Student: The target is an HxlR family transcriptional regulator from Actinomycetes: MSDYDVFLADCPARTTLEVVGHTWSVVVVVALGNGPLRYGELLDRIGGISNKMLTQTLARLRGNGLLTSADGWHELTGLGRSLLAPVRALAAWAEEHTGELLDARREGQDAQAVGSRGRAGAG

The starting design is a 78-residue minibinder: SMSREEINREVRELMRELNEAIREAEEKGADPATILILYLFMVALLEYQVSGDSPEVLKKLASKIGRLIRYVREELRQ

Structure prediction before any mutation:
Amino acid sequence: MSDYDVFLADCPARTTLEVVGHTWSVVVVVALGNGPLRYGELLDRIGGISNKMLTQTLARLRGNGLLTSADGWHELTGLGRSLLAPVRALAAWAEEHTGELLDARREGQDAQAVGSRGRAGAG
Amino acid sequence: SMSREEINREVRELMRELNEAIREAEEKGADPATILILYLFMVALLEYQVSGDSPEVLKKLASKIGRLIRYVREELRQ
């Protein structure tokens, strides 16, 4: 594993972050955090996830070596379990700081909007 | 205060609301960091479900989720 730049296009750490950071992958990993579950149990536990999305996410996680599937059970591998602590830490950070982030973003956007005035729907 | 049945119903409803917001955000090309935060709140709800934490923890989560969803929808309208 390279120690210097996770944002290089070919870096495995960047590819892993892209897979788990922008998909249902982190949600499914956490749902499996307390042991193996059947497909129906995952579907029920992750409110609102579609069959297509859950199937697609399980295949992605399996293809990346983060879970295994056997006899109708889905279970995290050791590599999959190693993601629980970092994902939980990010979730805790988001839970604690999202109010501050949203306030800061709106203040920045309000300053830009005042200076430029919206141009939507000229007509 | 909330009963156990009310808590379970609230968590499932919050997950569905988050899923809808995620779908909208992804379809309309919202900022990737905002989309990640939406997914992280799904994680927080899953953790709440197994934790046995108080209904006050859920009320705080719900408030933060509501603020986030409103922010996302306002941003998508421009």

Where do they meet?

Tutor: The binder's second helix lies across a nonpolar patch that includes target Val27, Val30, Ala91 and Ala94. Its first helix reaches target Trp24, Asp44 and the loop around Gly47, while its third follows the target from Glu95 to Gln109. All structures and binding effects here are computed, and would need experiments to confirm them.

Student: The starting design is our first baseline. Binder Arg12 forms a salt bridge with target Asp44, and binder Glu75 a hydrogen bond with target Gln109. What is the expected effect of Arg12Glu/Glu75Arg?

Tutor: It is expected to diminish binding. The bridge disappears, and the new arginine sits near target Arg105. Both replacements probably bring like charges together, though their effects cannot be separated.

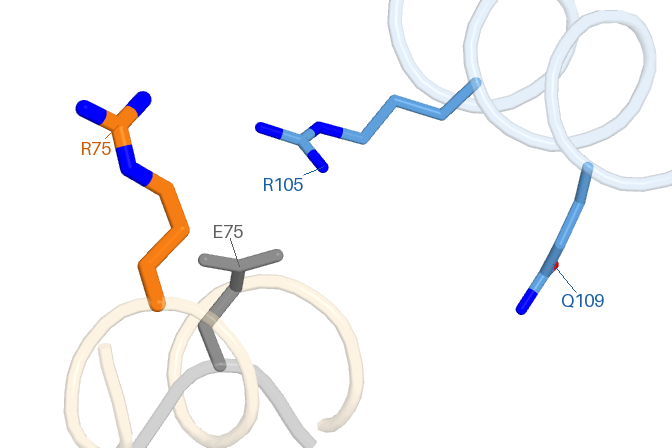
Glu75Arg beside target Arg105 and Gln109, with the old side chain gray, the new one orange and target residues blue. Only one of the repeated predictions is pictured each time, with dashes for its possible hydrogen bonds; some don't hold up in repeat predictions, and the text doesn't count them.

Student: In helix 2, Ile37 grazes target Ala94, Thr98 and Leu101, and Gln49 grazes target Arg45. Does Ile37Thr/Gln49Asp make a stronger partner?

Tutor: No, an equivalent one is predicted, so the baseline stays. The threonine rests against target Thr98, while the aspartate gains no salt bridge, perhaps being too short. Binder Arg12 loses its bridge.

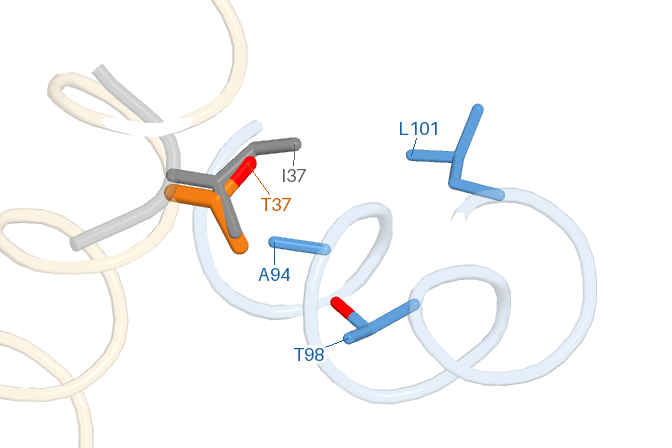
Ile37Thr with target Ala94, Thr98 and Leu101.

Student: Binder Met15 lies against target Ile46 and Gly47, and binder Glu74 pairs with target Arg106. Is Met15Glu/Glu74Ile expected to enhance or reduce affinity?

Tutor: It is expected to reduce it. Position 15 keeps only target Gly47, and the bridges to target Arg106 and Asp44 go. These losses apparently outweigh a new backbone hydrogen bond made by binder Asn19.

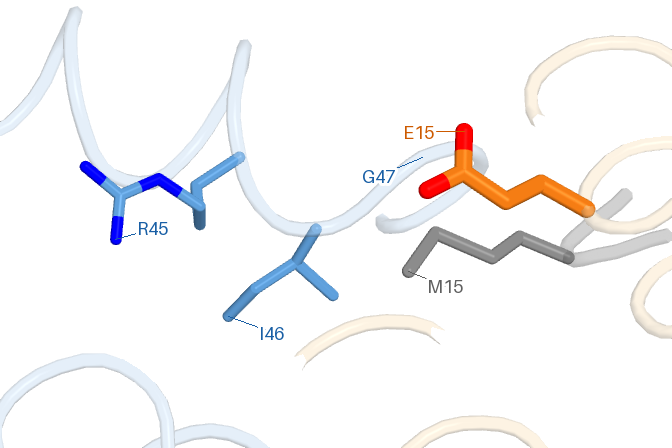
Met15Glu with target Arg45, Ile46 and Gly47.

Student: Ile22, in binder helix 1, has no lasting target contact. Does Ile22Leu weaken or strengthen the grip?

Tutor: It weakens the predicted grip. Leucine reaches target Trp24, but the helix loses contacts with target Asp44 and Ile46, suggesting that the new contact shifts how it sits.

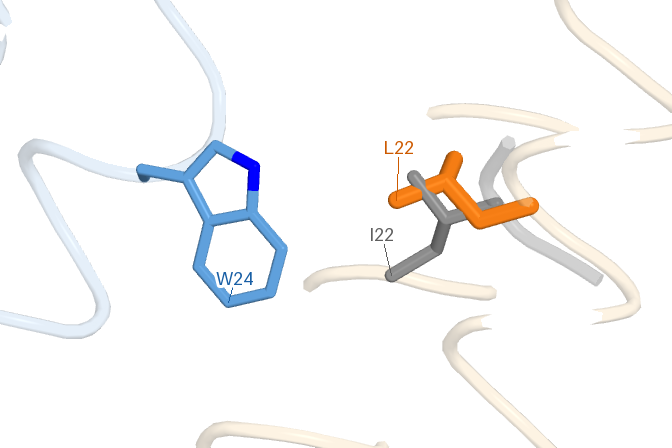
Ile22Leu with target Trp24.

Student: What about Asp31Glu/Leu40Thr/Gln49Glu/Leu68Tyr? In the binder, loop residue Asp31 pairs with target Arg105; Leu40 covers target Leu90, Ala91 and Ala94; Gln49 brushes target Arg45; and Leu68 meets target Leu102. Does this mutant attach better?

Tutor: No, it is predicted to attach far less well. Binder Glu49 gains a bridge to target Arg45, but positions 31 and 12 lose theirs, and the tyrosine meets target Thr98 instead. Threonine keeps leucine's neighbors, yet a small polar side chain probably suits that greasy patch poorly. No single replacement can be blamed.

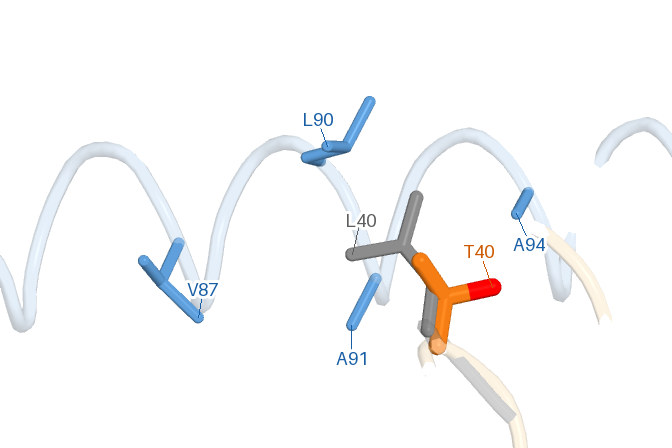
Leu40Thr with target Val87, Leu90, Ala91 and Ala94.

Student: Binder Asn19 touches target Trp24 and Gly48, hydrogen bonding to the glycine's backbone. Does Asn19Lys outperform the baseline?

Tutor: No, they are predicted to perform alike. Lysine keeps only the packing against target Gly48. Elsewhere, gains such as a bridge to target Arg106 seem to offset losses such as the bridge to target Asp44.

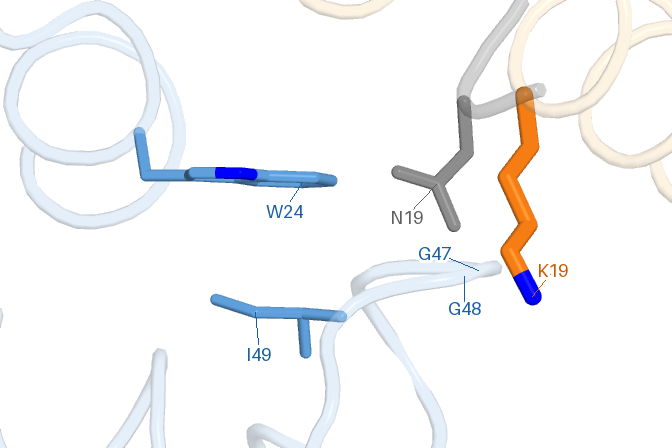
Asn19Lys with target Trp24, Gly47, Gly48 and Ile49.

Student: Leu46, in binder helix 2, nestles among target Val27, Val30, Ala31 and Arg45. What should Leu46Trp do?

Tutor: It is expected to diminish binding. The ring reaches target Leu37 and Ile46 but leaves Val27. Its bulk may keep the helix from seating well, despite the wider reach.

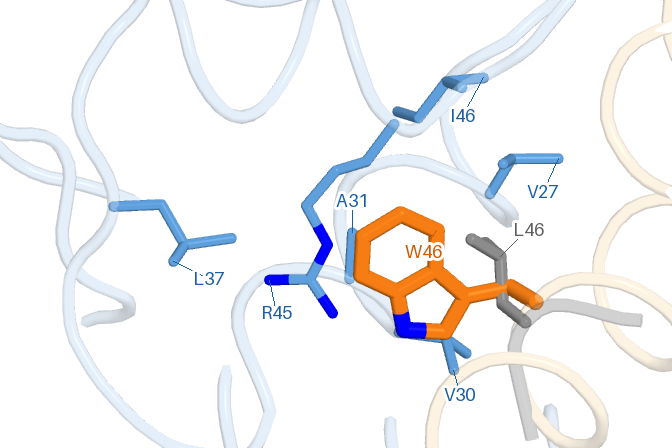
Leu46Trp with target Val27, Val30, Ala31, Leu37, Arg45 and Ile46.

Student: In the binder, Arg12 pairs with target Asp44; Ile22 has no regular partner; Thr34 hydrogen bonds to target Arg105; and Glu47 touches target Val30 and bridges to target Arg88. Is Arg12Lys/Ile22Val/Thr34Asp/Glu47Tyr a stronger partner?

Tutor: No, it is predicted to be far weaker. The binder cannot be placed reliably on the target, so there are no new contacts to interpret. Removing the charge opposite target Arg88 is one possible cause among several.

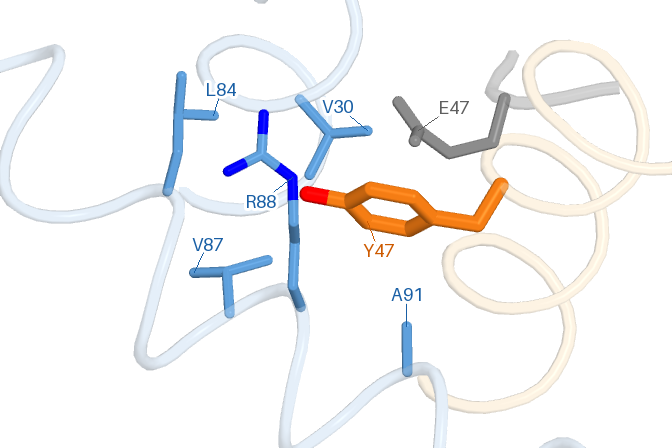
Glu47Tyr with target Val30, Leu84, Val87, Arg88 and Ala91.

Student: Ala44, in binder helix 2, only just reaches target Glu95. Is Ala44Ser affinity-enhancing or affinity-reducing?

Tutor: It is expected to be enhancing, and becomes the baseline. Serine sits against target Glu95 and hydrogen bonds to it. The hydroxyl probably helps by giving the carboxylate a partner while adding little volume.

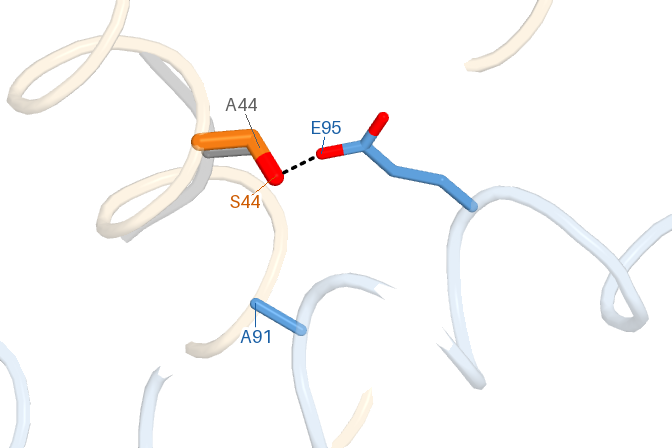
Ala44Ser with target Ala91 and Glu95.

Student: With that serine bonded to target Glu95, binder Arg12 now only skims target Asp44. How does Arg12Lys/Ser44Ile affect the grip?

Tutor: The modelled grip weakens. Isoleucine contacts target Ala91 and Glu95, but its side chain cannot hydrogen bond. Crowding a carboxylate with hydrocarbon may cost more than is gained from the bridges that binder Lys12 and Lys64 form with target Asp44 and Glu95.

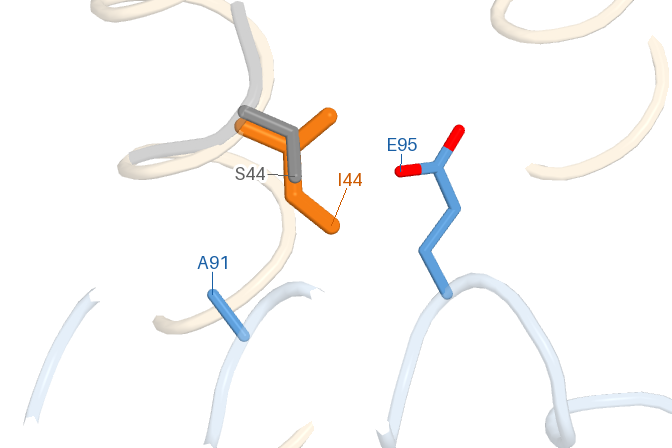
Ser44Ile with target Ala91 and Glu95.

Student: Binder Leu46 still meets target Val27, Val30, Ala31 and Arg45. After Leu46Val, does the binder attach better?

Tutor: Yes, it is predicted to, and this becomes the baseline. Valine touches only target Val30 and Ala31. Since tryptophan does worse than leucine here, a compact side chain probably lets the helix settle more comfortably.

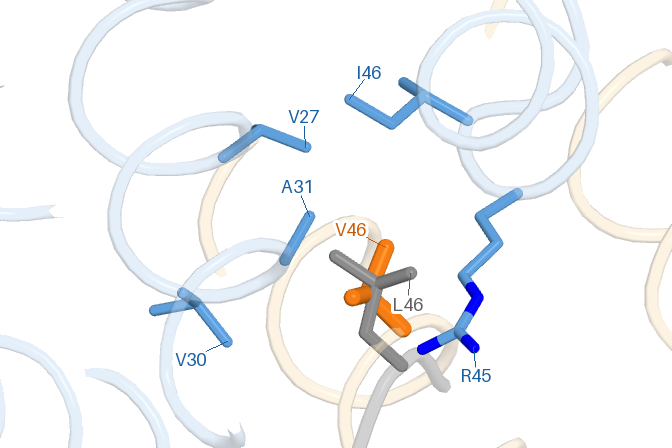
Leu46Val with target Val27, Val30, Ala31, Arg45 and Ile46.

Student: Ile7, in binder helix 1, makes no consistent contact with the target. Does Ile7Met outperform the baseline?

Tutor: No, it is predicted to underperform. Methionine also stays clear of the target, while binder Val50 picks up target Asn34. The contacts do not explain this result.

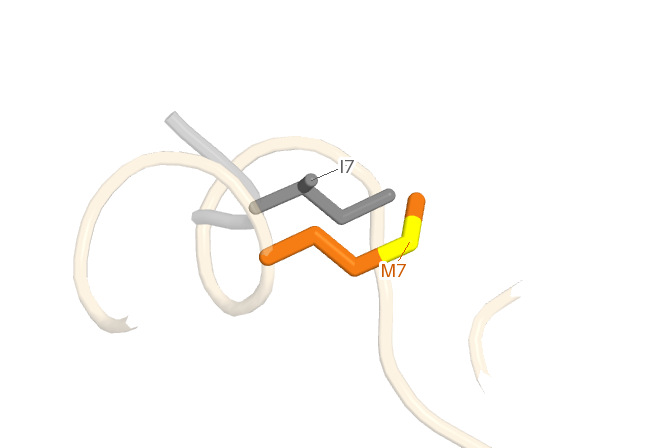
Ile7Met, with no target residue near enough to be drawn.

Student: Binder Arg12 bridges to target Asp44 in this baseline, and binder Thr34 bonds to target Arg105. The binder's Ala30, in a loop, and Leu36, in helix 2, lack stable partners. What is expected of Arg12Lys/Ala30Tyr/Thr34Ile/Leu36Arg?

Tutor: Enhanced binding is expected, and all four carry forward. Lysine keeps the bridge, and the new arginine hydrogen bonds to the backbone of target Gly21. Target Arg105 now has the isoleucine against it, the tyrosine at its edge and a bridge from binder Glu75. Either the backbone anchor or the packing could be responsible.

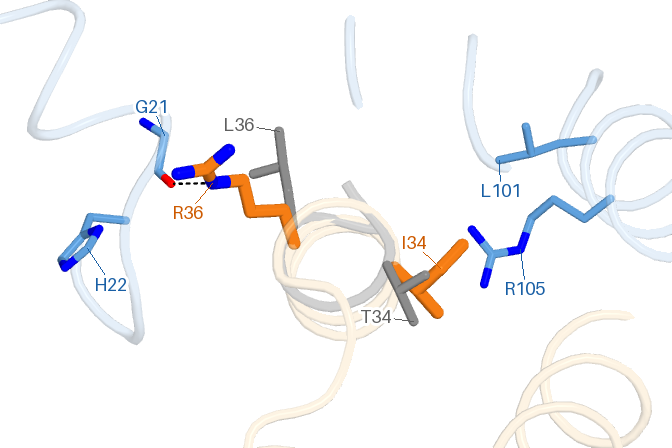
Leu36Arg and Thr34Ile with target Gly21, His22, Leu101 and Arg105.

Student: Consider Asn19Met/Ile34Thr/Ser44Ala/Val50Ala. In the binder, Asn19 meets target Trp24 and Gly48; Ile34 leans on target Arg105; Ser44 bonds to target Glu95; and Val50 brushes target Asn34 and Arg45. Does it attach better?

Tutor: No, far less well in the prediction. Hydrogen bonds to target Gly48 and Glu95 vanish, as does binder Glu75's bridge, although threonine regains its bond to target Arg105. Position 50's contacts hardly change. Undoing the serine probably contributes, given its benefit alone.

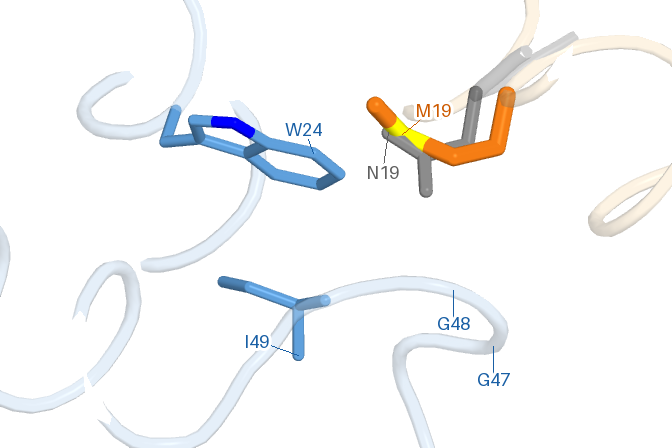
Asn19Met with target Trp24, Gly47, Gly48 and Ile49.

Student: Binder Asn19 retains those contacts in the baseline, and Tyr39, in helix 2, covers target Thr23 and Trp24. Would Asn19Ala/Tyr39Ala enhance or reduce affinity?

Tutor: It is expected to enhance it, giving a new baseline. Binder Ala19 keeps the packing without the hydrogen bond, and Ala39 touches only target Thr23. Binder Ile22 now reaches target Thr23 and Trp24, and binder Glu26 bonds to that threonine. Together, the smaller side chains may let helix 1 approach more closely.

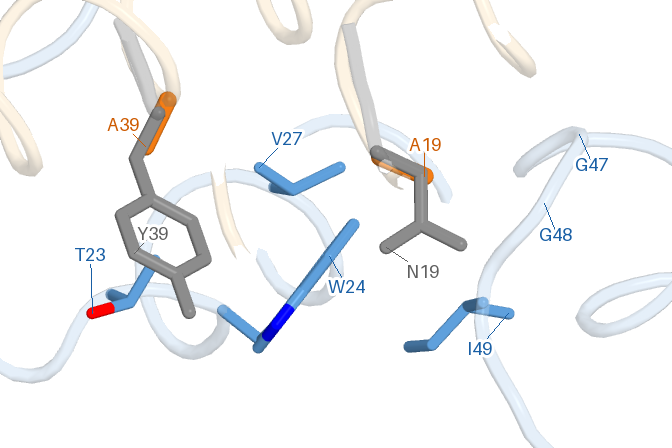
Asn19Ala and Tyr39Ala with target Thr23, Trp24, Val27, Gly47, Gly48 and Ile49.

Student: Binder Met15 rests on target Gly47, while binder Tyr48 has no persistent target contact. Does Met15Gln/Tyr48Phe weaken or strengthen the grip?

Tutor: Neither, the computed grip is essentially unchanged. Glutamine hydrogen bonds to the backbone of target Arg45 and Gly47, and phenylalanine stays unengaged. The baseline stands.

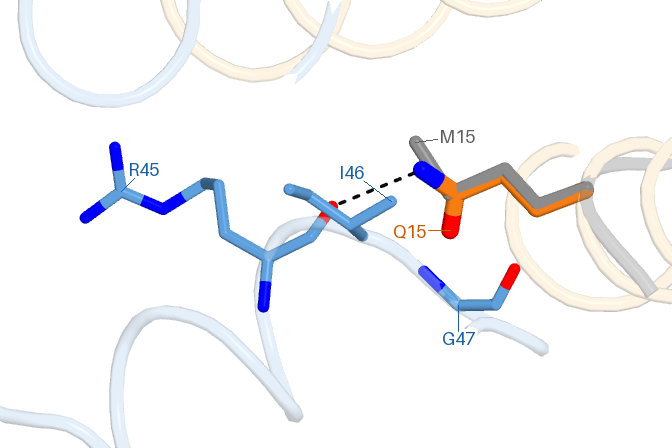
Met15Gln with target Arg45, Ile46 and Gly47.

Student: Glu75, in binder helix 3, bridges to target Arg105 and bonds to target Gln109. Does Glu75Gln attach better?

Tutor: No, it is predicted to attach about as before, and is not kept. The hydrogen bond survives without the bridge, suggesting that this charge pair contributes little.

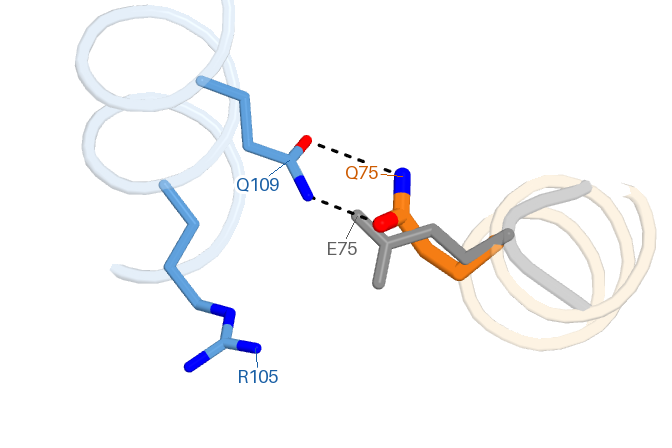
Glu75Gln with target Arg105 and Gln109.

Student: Does Met15Gln alone, replacing the methionine beside target Gly47, outperform the baseline?

Tutor: No, they perform alike in the prediction, so methionine stays. The same backbone bonds appear, and binder Met42 picks up target Ile46. The new bonds may only repay the cost of taking polar groups out of water.

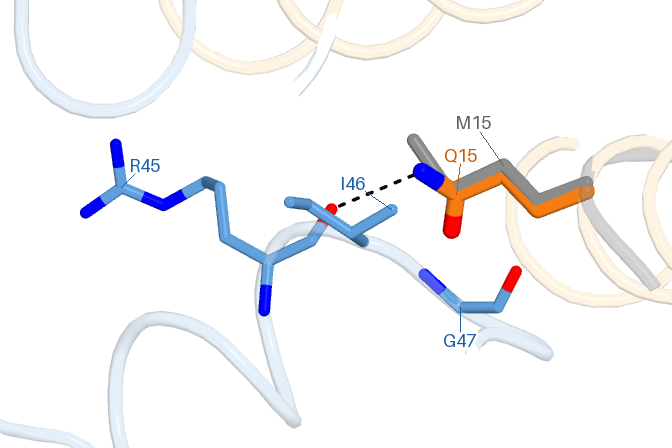
Met15Gln beside target Arg45, Ile46 and Gly47.

Student: Met42, in binder helix 2, lies against target Trp24 and Val27. Does Met42Trp give the target a stronger partner?

Tutor: No, a far weaker one is predicted. The ring keeps target Val27 and spreads to Val30, Ala31, Arg45 and Ile46, but leaves Trp24. Binder Lys12 and Met15 lose their hold on target Asp44 and Gly47, so the bulk probably pushes helix 1 away.

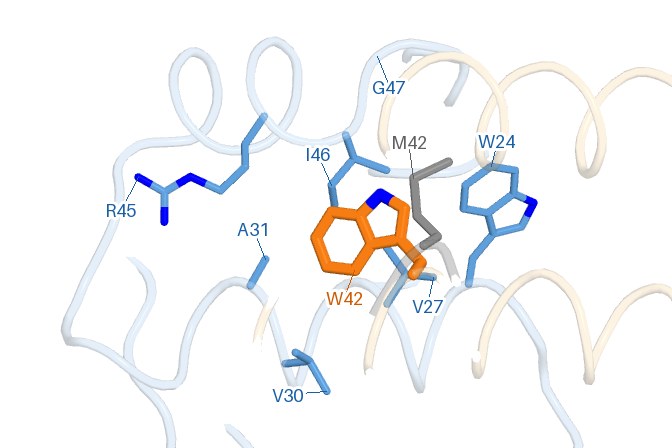
Met42Trp with target Trp24, Val27, Val30, Ala31, Arg45, Ile46 and Gly47.

Student: Which design comes out best overall?

Tutor: The one carrying Arg12Lys/Asn19Ala/Ala30Tyr/Thr34Ile/Leu36Arg/Tyr39Ala/Ala44Ser/Leu46Val. It is predicted to bind far better than the start, with a confidently modelled interface. Its sequence is: SMSREEINREVKELMRELAEAIREAEEKGYDPAIIRILALFMVSLVEYQVSGDSPEVLKKLASKIGRLIRYVREELRQ

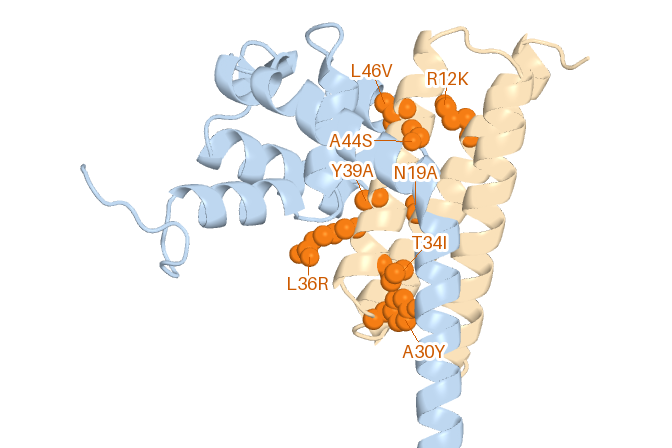
The final complex, with the target pale blue, the binder pale orange and side chains that differ from the start as orange spheres.

Student: What does this target want from a binder?

Tutor: The predictions favor a nonpolar face on helix 2, with binder Leu40, Phe41, Met42 and Val43 covering the target from Trp24 and Val27 across to Ala91 and Ala94. Nearby they favor small side chains: valine at binder position 46, serine at 44 to bond with target Glu95, and alanines at 19 and 39, tested as a pair.

Around that core, the favored design sets binder Lys12, Asp31, Glu47 and Arg67 opposite target Asp44, Arg105, Arg88 and Asp103, respectively, while binder Leu68 and Tyr71 cover target Leu102. Binder Ile34 and Arg36 add packing and a backbone bond, though they are favored only as part of a group.

The predictions argue against tryptophan at binder positions 42 and 46 and, less certainly, against a polar residue at 40, a bulky nonpolar one at 44 and like charges facing each other. They favor a side chain that fits over one that simply touches more of the target.